Mutating a minibinder against ribosomal protein bL9

The target is large ribosomal subunit protein bL9 from Bacteroidota: MEIILIQDVDNLGGANEVVKVRNGYARNFLIPQKFAVEASPSNLKQLEERRKQIEKKEKKMLSAINEVIAKLKEGALKIGAKSGTSGKIFGSVTSLQLARAIREQKGYEIDRKKITLPEEVKELGAYKATIDFGNGHSTELEFEVVAE

The starting minibinder is: MRSEEERRERRRRIRRLARRYKREFDLYYNIYKIFKGNDPERAAIIEELLEDVVEEFFEELKRIV

Modelled complex:
């Protein structure tokens, strides 16, 4: 019989997935234990409405994330640092400084804990950082450390 | 009366549900904070999504408990 999973079930499928199983497995285990419901016409209609709402919500969030990414990548992000004649800077560029630069130059408040630098930044030059928005969404952001 | 196995399974279901909705809530909240100070229209849209996440969590929780 066909059933709709209402939670993830190992080796069977994910929540909101329609799967075909043996009748006894559905009626004696999955449905009574509230892992699934029967794929009736009414339940399938409700599932389709839920899928549409999920898709609509995901599109709104993706649009917002993509707009943030596009604005972050507009223009050059520059961080001033005091340097010696060798191009080495006093101290290093931190995620806190990067967060402040993003706020000042782009107008976005991004938590420094969501910013990852690949290595210690101790010299003038071009670098990449990773910004983690959560739930599998991230981007790389280029920045340049320049002499003050 | 629920068995010990049923109580452990219910606790696992609640934990999975909470982790899923926390990840989604944290994403929406991070984006909301980004827009709050400079794009109030976009922030309002994200706030609506935050409200939906909370409502959905409690509806799903009611199905377990």
């Amino acid at each position: 019989m066909e059933i709709i999973l209402i939670q993830d079930v190992d080796n069977l499928g994910g929540a909101n997935e329609v799967v075909k199983v043996r009748n006894g497995y559905a009626r004696n285990f999955l449905i009574p234990q509230k892992f699934a419901v029967e794929a009736s016409p009414s339940n399938l209609k409700q599932l389709e409405e839920r899928r549409k709402q999920i898709e609509k919500k995901e599109k709104k969030m993706l649009s917002a994330i993509n707009e943030v990414i596009a604005k972050l990548k507009e223009g050059a992000l520059k961080i001033g640092a005091k340097s010696g004649t060798s191009g080495k800077i006093f101290g290093s560029v931190t995620s806190l400084q990067l967060a402040r630069a993003i706020r000042e130059q782009k107008g976005y408040e991004i938590d420094r804990k969501k910013i990852t630098l690949p290595e210690e930044v101790k010299e003038l030059g071009a670098y990449k950082a990773t910004i983690d928005f959560g739930n599998g969404h991230s981007t790389e952001l280029e920045f340049e450390v320049v002499a003050e | 009366m629920r068995s010990e196995e049923e109580r452990r399974e219910r606790r696992r279901r609640i934990r999975r549900l909470a982790r899923r909705y926390k990840r989604e809530f944290d994403l929406y909240y991070n984006i909301y904070k980004i827009f709050k100070g400079n794009d109030p229209e976009r922030a309002a849209i994200i706030e609506e999504l935050l409200e939906d996440v909370v409502e959905e969590f409690f509806e799903e929780l009611k199905r377990i408990v």

All structures and mutation effects described here come from computational prediction, not from measurement.

The first mutant combines F35Y in the binder's first helix with R42L in its second. F35 lies against target A64, V68 and Y108, and R42 forms a salt bridge with target E67. The pair is predicted to be damaging, so the starting design remains the template. The mutant cannot be placed reliably on the target, which leaves a buried hydroxyl or a lost charge pair as no more than possible causes.

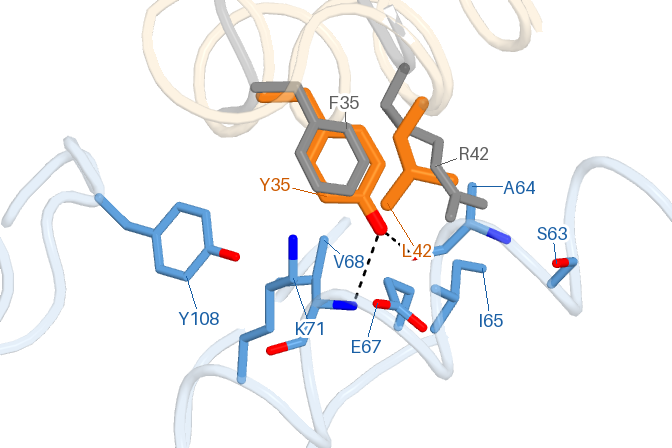
F35Y and R42L near target A64, E67, V68 and Y108, with old side chains in gray, new ones in orange and target residues in blue. Here and below, any dashes link polar atoms that lie close in one sampled model; the text follows the consensus of the predictions, so the two can differ.

L49F and E60S both sit in the second helix, where L49 rests on target K57 and K60, and E60 grazes target R50. They are predicted to be tolerated, without gain, and are not kept. The phenylalanine also reaches target M61, but the serine has no stable partner and binder E24 loses its salt bridge to target K57. Small gains and losses may cancel.

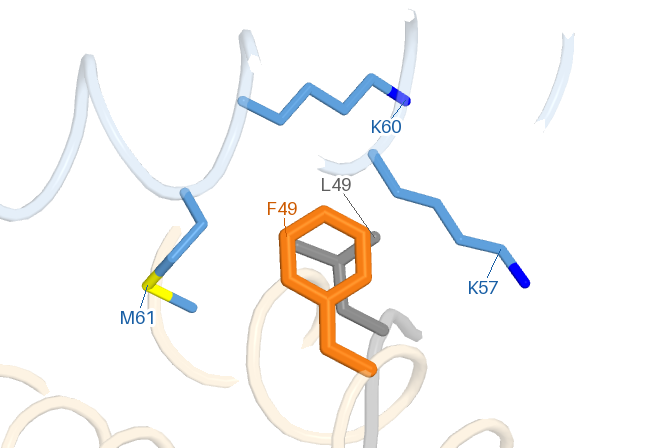
L49F beside target K57, K60 and M61.

R42Q alone removes the charge that pairs with target E67. The prediction is neutral, and the template stays. Glutamine hydrogen-bonds to that same glutamate, so an uncharged polar contact seems able to stand in for the salt bridge.

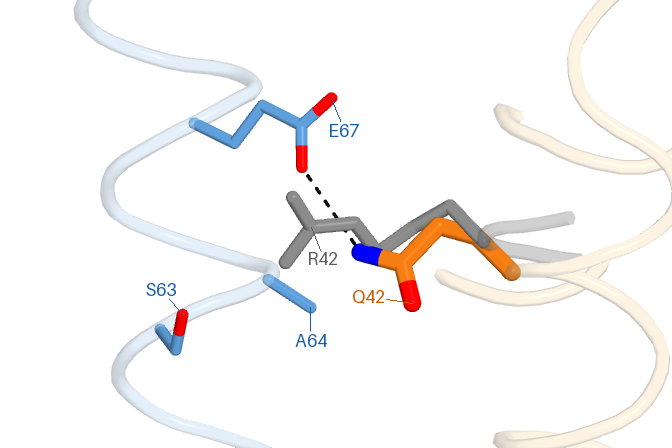
R42Q with target S63, A64 and E67.

In the second helix, E56D shortens the acid paired with target K57, while E60F replaces the one at the edge of target R50. These too are predicted to be tolerated and leave the template unchanged. Aspartate keeps the salt bridge, and the ring finds target A15 with no net benefit.

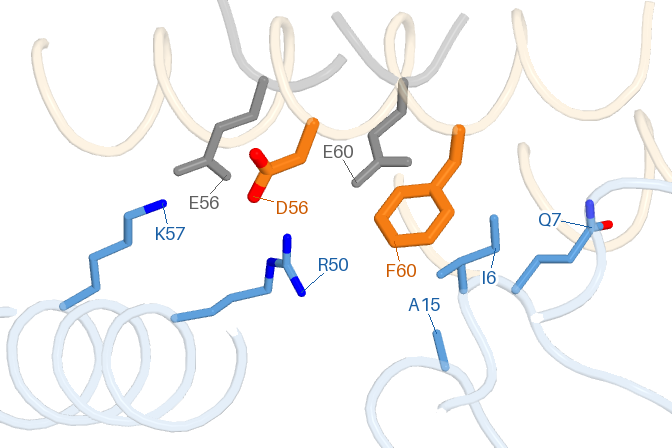
E56D and E60F among target A15, R50 and K57.

R63Y, near the binder's C terminus, replaces an arginine lying close to the like-charged target R50. It makes no appreciable predicted difference and is set aside. The tyrosine settles against target I6, but binder E24 again lets go of target K57, perhaps offsetting any relief from repulsion.

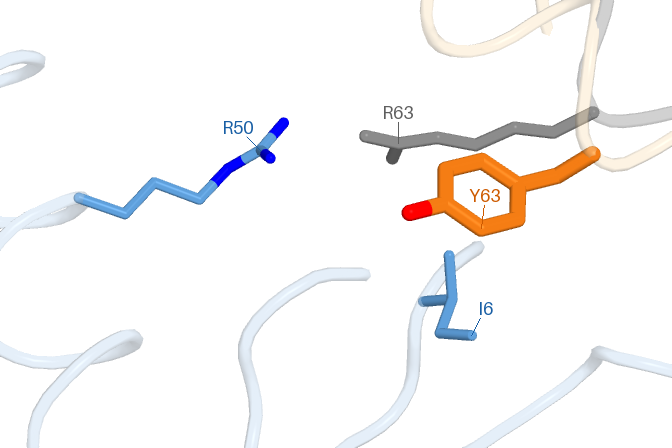
R63Y next to target I6 and R50.

The next mutant pairs R13N with E56D. R13, in the first helix, lies on target Q7 and K34 and hydrogen-bonds to the backbone of target Q33 and K34, while E56 pairs with target K57. The combination is predicted to be strongly advantageous and becomes the template. D56 retains the salt bridge, N13 hydrogen-bonds to target Q7 and the backbone of target D8, and the whole binder shifts. Binder Y28 now reaches target I65, binder E6 meets target Q33, and binder I34 makes a main-chain hydrogen bond with target E109. The shorter residue at 13 plausibly permits this new seating, since E56D brought no gain alongside E60F, but neither mutation is tested alone.

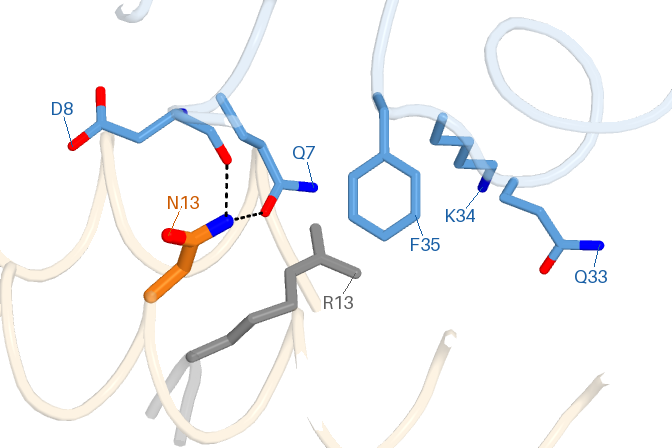
R13N amid target Q7, D8, Q33 and K34.

On this template, R42V and I64Q alter opposite ends of the second helix. R42 now lies along target V68 and K71, and I64 touches target Q7. The predicted effect is severely damaging. Valine contacts target A64 instead, glutamine only brushes target I6, and binder I45 comes away from target A64 and V68. The helix may need a longer side chain at 42, the isoleucine at 64, or both.

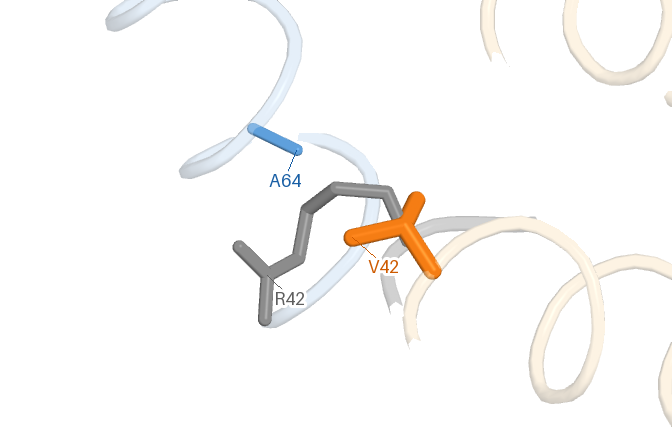
R42V near target A64, with the old binder superimposed on the new pose.

E9L and F35Y both change the first helix. E9 touches the target's own F35 and hydrogen-bonds to the backbone of target D10, close to its negative charge, while binder F35 sits on target V68 and Y108. This mutant is predicted to be damaging. Leucine keeps only the contact with target F35. Tyrosine hydrogen-bonds to target E67 and the backbone of target A64 but leaves target Y108, and the main-chain bond to target E109 disappears. Both mutants containing F35Y fare badly, hinting that this nonpolar patch prefers phenylalanine, although each carries a second mutation.

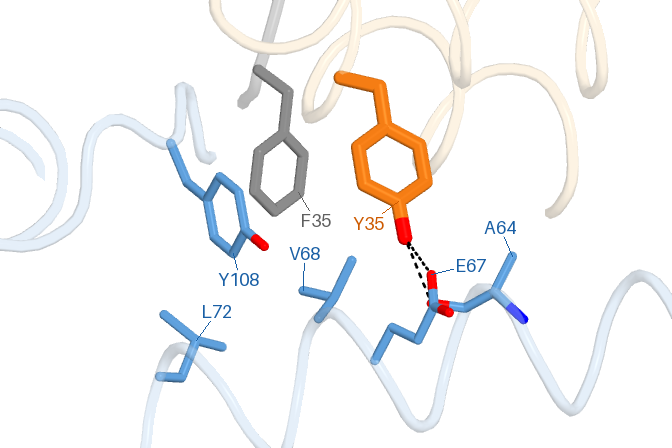
F35Y surrounded by target A64, E67, V68 and Y108.

R63K keeps the positive charge beside target R50 and changes only the group carrying it. The mutation is predicted to be highly damaging. Lysine faces the same repulsion, while far away the contacts of binder Y28 with target I65 and binder I34 with target E109 are lost. Local contacts do not explain so large an effect, particularly as tyrosine was tolerated here in the earlier pose.

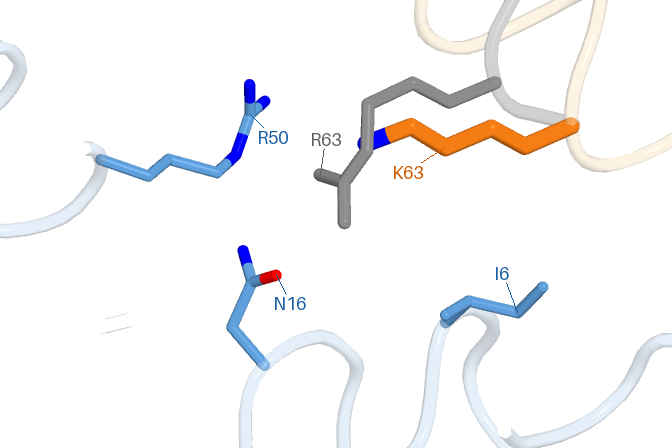
R63K with target I6, N16 and R50.

Next come R12K and N38S. R12, in the first helix, forms a salt bridge with target D10, and N38, in the loop between the helices, hydrogen-bonds to the backbone of target G107. Together they are predicted to do severe damage. Lysine preserves the salt bridge, whereas serine gives up the hydrogen bond and touches target Y108, and the nearby bond to target E109 breaks. Serine's shorter reach is the likelier cause, though this mutant cannot separate the two.

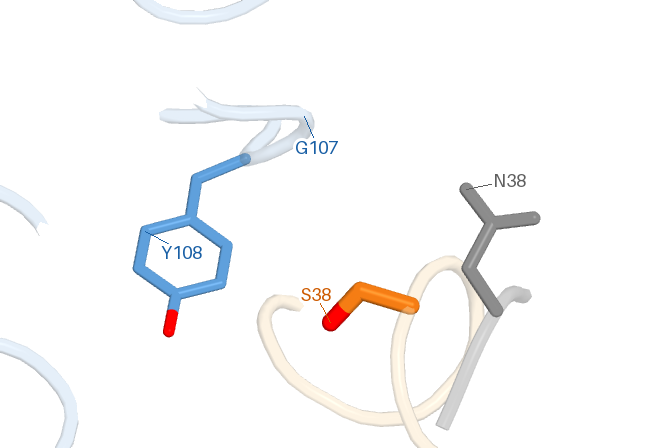
N38S by target G107 and Y108, with the old binder overlaid on the new pose.

K33R changes a first-helix lysine that only skims target E109. A strongly damaging effect is predicted. Arginine makes glancing contact with target E109 and D111, while binder I34 loses its main-chain bond and binder F35 leaves target Y108. The seating appears easily disturbed, but the arginine's own contacts do not show why.

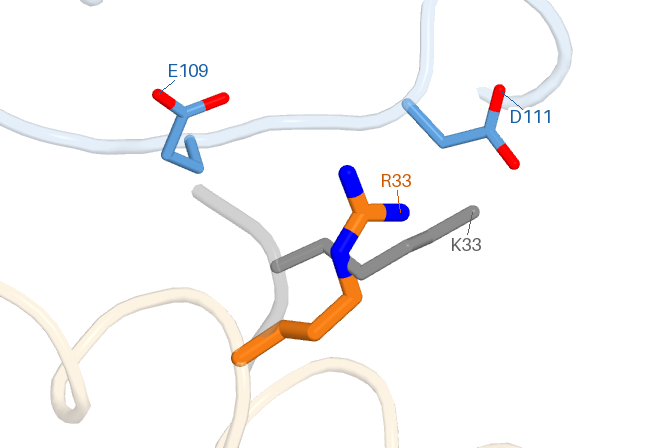
K33R facing target E109 and D111.

G37N in the loop and E47K in the second helix replace residues with no persistent target contact. The pair is predicted to be very damaging, and the template again stands. Neither new side chain engages the target, yet binder Y28, I34 and N38 all lose contacts. Glycine may allow a turn that positions the loop, or the charge reversal may disturb the binder itself. The contacts cannot decide this.

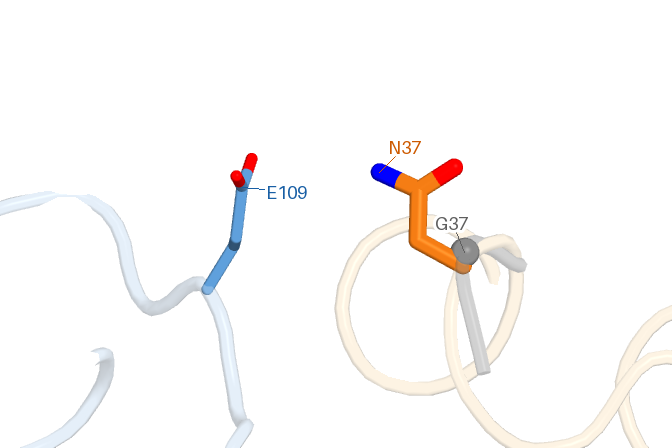
G37N and target E109, with the old binder laid over the new pose.

E9M returns to the glutamate that touches target F35 and sits near the acidic target D10. It is predicted to be advantageous and is carried into the template. Methionine nestles among target V9, D10, F29 and F35, while binder E6 gains target F29 and binder R16 switches its salt bridge from target D10 to D8. A flexible nonpolar chain probably fills this partly aromatic patch while removing a repulsion. Leucine, in its double mutant, also removed the charge but reached less of the patch.

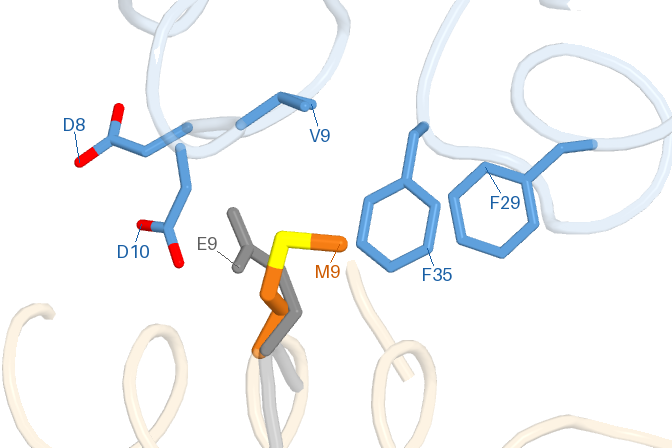
E9M among target V9, D10, F29 and F35.

R12K now appears alone, at the arginine paired with target D10. It is predicted to be tolerated but offers no improvement, so arginine stays. The salt bridge survives, suggesting that either positive side chain serves and pointing further to N38S as the source of the earlier damage.

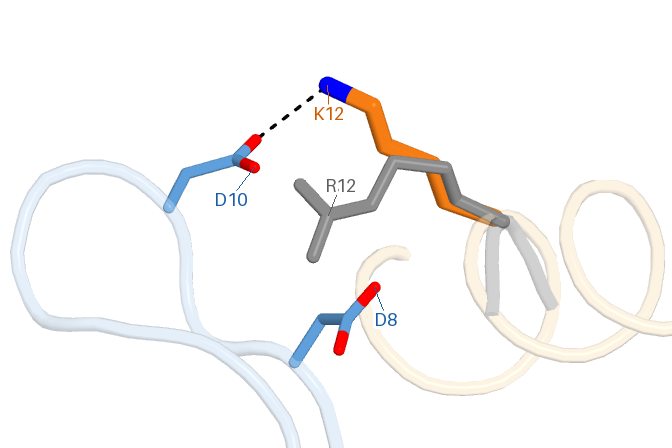
R12K alongside target D8 and D10.

R23A trims a first-helix residue touching target N135, and E60Q neutralizes an acid that now forms a salt bridge with target R50. The prediction for this pair is damaging. Both new residues still touch their partners, but the charge pair is gone and binder M9 slips off target V9 and F29. The acid at 60 may matter more than in the starting pose, where it hardly reached the target and was replaceable, although R23A could also contribute.

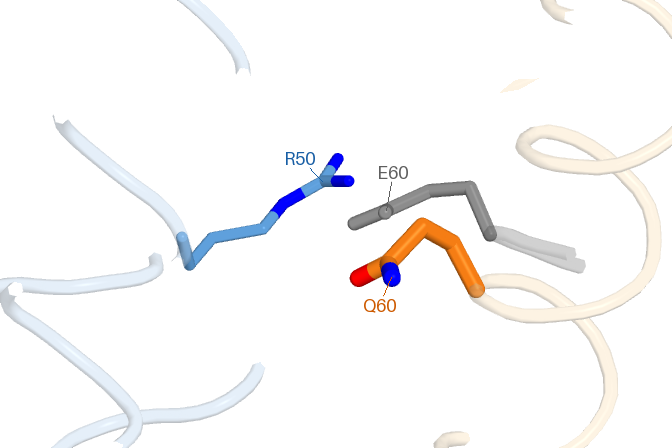
E60Q opposite target R50.

R10S and I45G change one residue in each helix. R10 hydrogen-bonds to the backbone of target Q33, and I45 lies across target A64, E67 and V68. Heavy damage is predicted. Serine and glycine merely graze target Q7 and K60, respectively. Lost packing, the lost hydrogen bond and glycine's tendency to loosen a helix could each play a part.

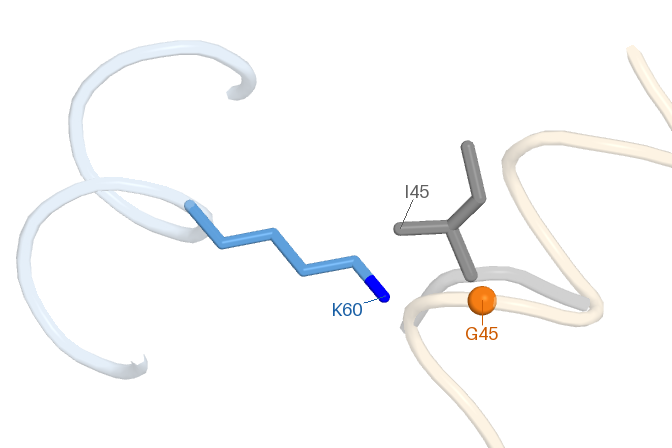
I45G near target K60, with the old binder superimposed on the new pose.

I46V is combined with R63K in the second helix, where I46 touches target V68 and R63 now rests against target I6 and R50. This mutant is also predicted to be severely damaging. Valine falls short of the target, and lysine loses the packing while keeping the repulsion. Because R63K alone was so damaging on the previous template, the valine's share is uncertain.

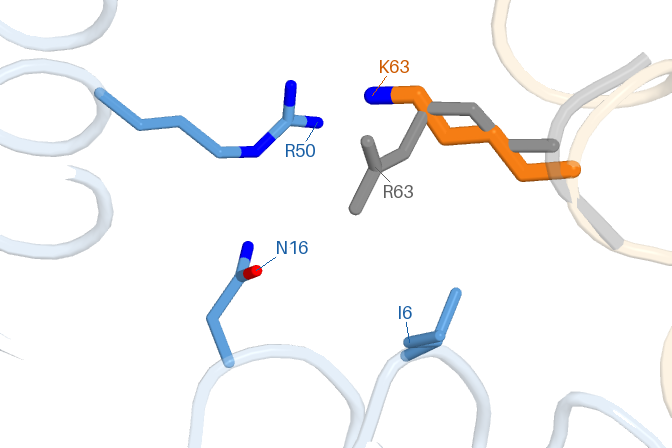
R63K beside target I6, N16 and R50.

E6A, early in the first helix, comes with R42Q. E6 lies against target F29, Q33 and F35, and R42 against target V68 and K71. The two are predicted to be tolerated, with essentially no change, and are not adopted. Both replacements keep the same packing partners, so charge seems dispensable at these positions.

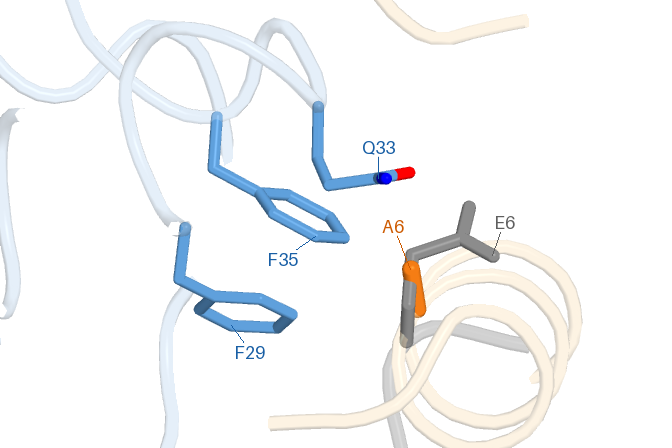
E6A against target F29, Q33 and F35.

The best design carries E9M, R13N and E56D, and is predicted to be far better than the start, with a confidently modelled interface: MRSEEERRMRRRNIRRLARRYKREFDLYYNIYKIFKGNDPERAAIIEELLEDVVEDFFEELKRIV

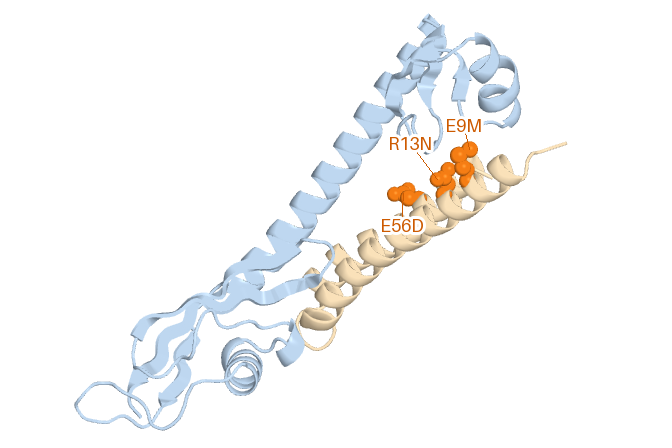
The final complex, with the target in pale blue, the binder in pale orange and the side chains of E9M, R13N and E56D as orange spheres.

The predictions favor a nonpolar center, with binder L27, Y28, I31, I34 and F35 covering target M61, I65, V68, L72, Y108, I110 and F133. Binder I45, I46 and L49 extend it along the target helix that carries A64 and V68. Hydrogen bonds from binder N30, I34 and N38 to the backbone of target F133, E109 and G107 appear to fix the register. Toward the binder's N terminus, the favored residues are a flexible hydrophobe at 9, for target V9, F29 and F35, and probably a short amide at 13, for target Q7 and D8.

Around these, the models favor complementary charges: basic residues at binder 8, 12 and 16 facing target D8 and D10, and acids at binder 48, 52, 56 and 60 facing target K60, K57 and R50. Binder positions 6, 12 and 42 accept alanine, lysine and glutamine, respectively. In the shifted pose, the predictions argue most directly against K33R and R63K, however conservative they look. Less certainly, because the evidence comes from double mutants, they disfavor adding a hydroxyl at binder 35, altering the loop at 37 or 38, neutralizing 60, placing a branched hydrophobe at 42, and shrinking the isoleucines at 45 and 46.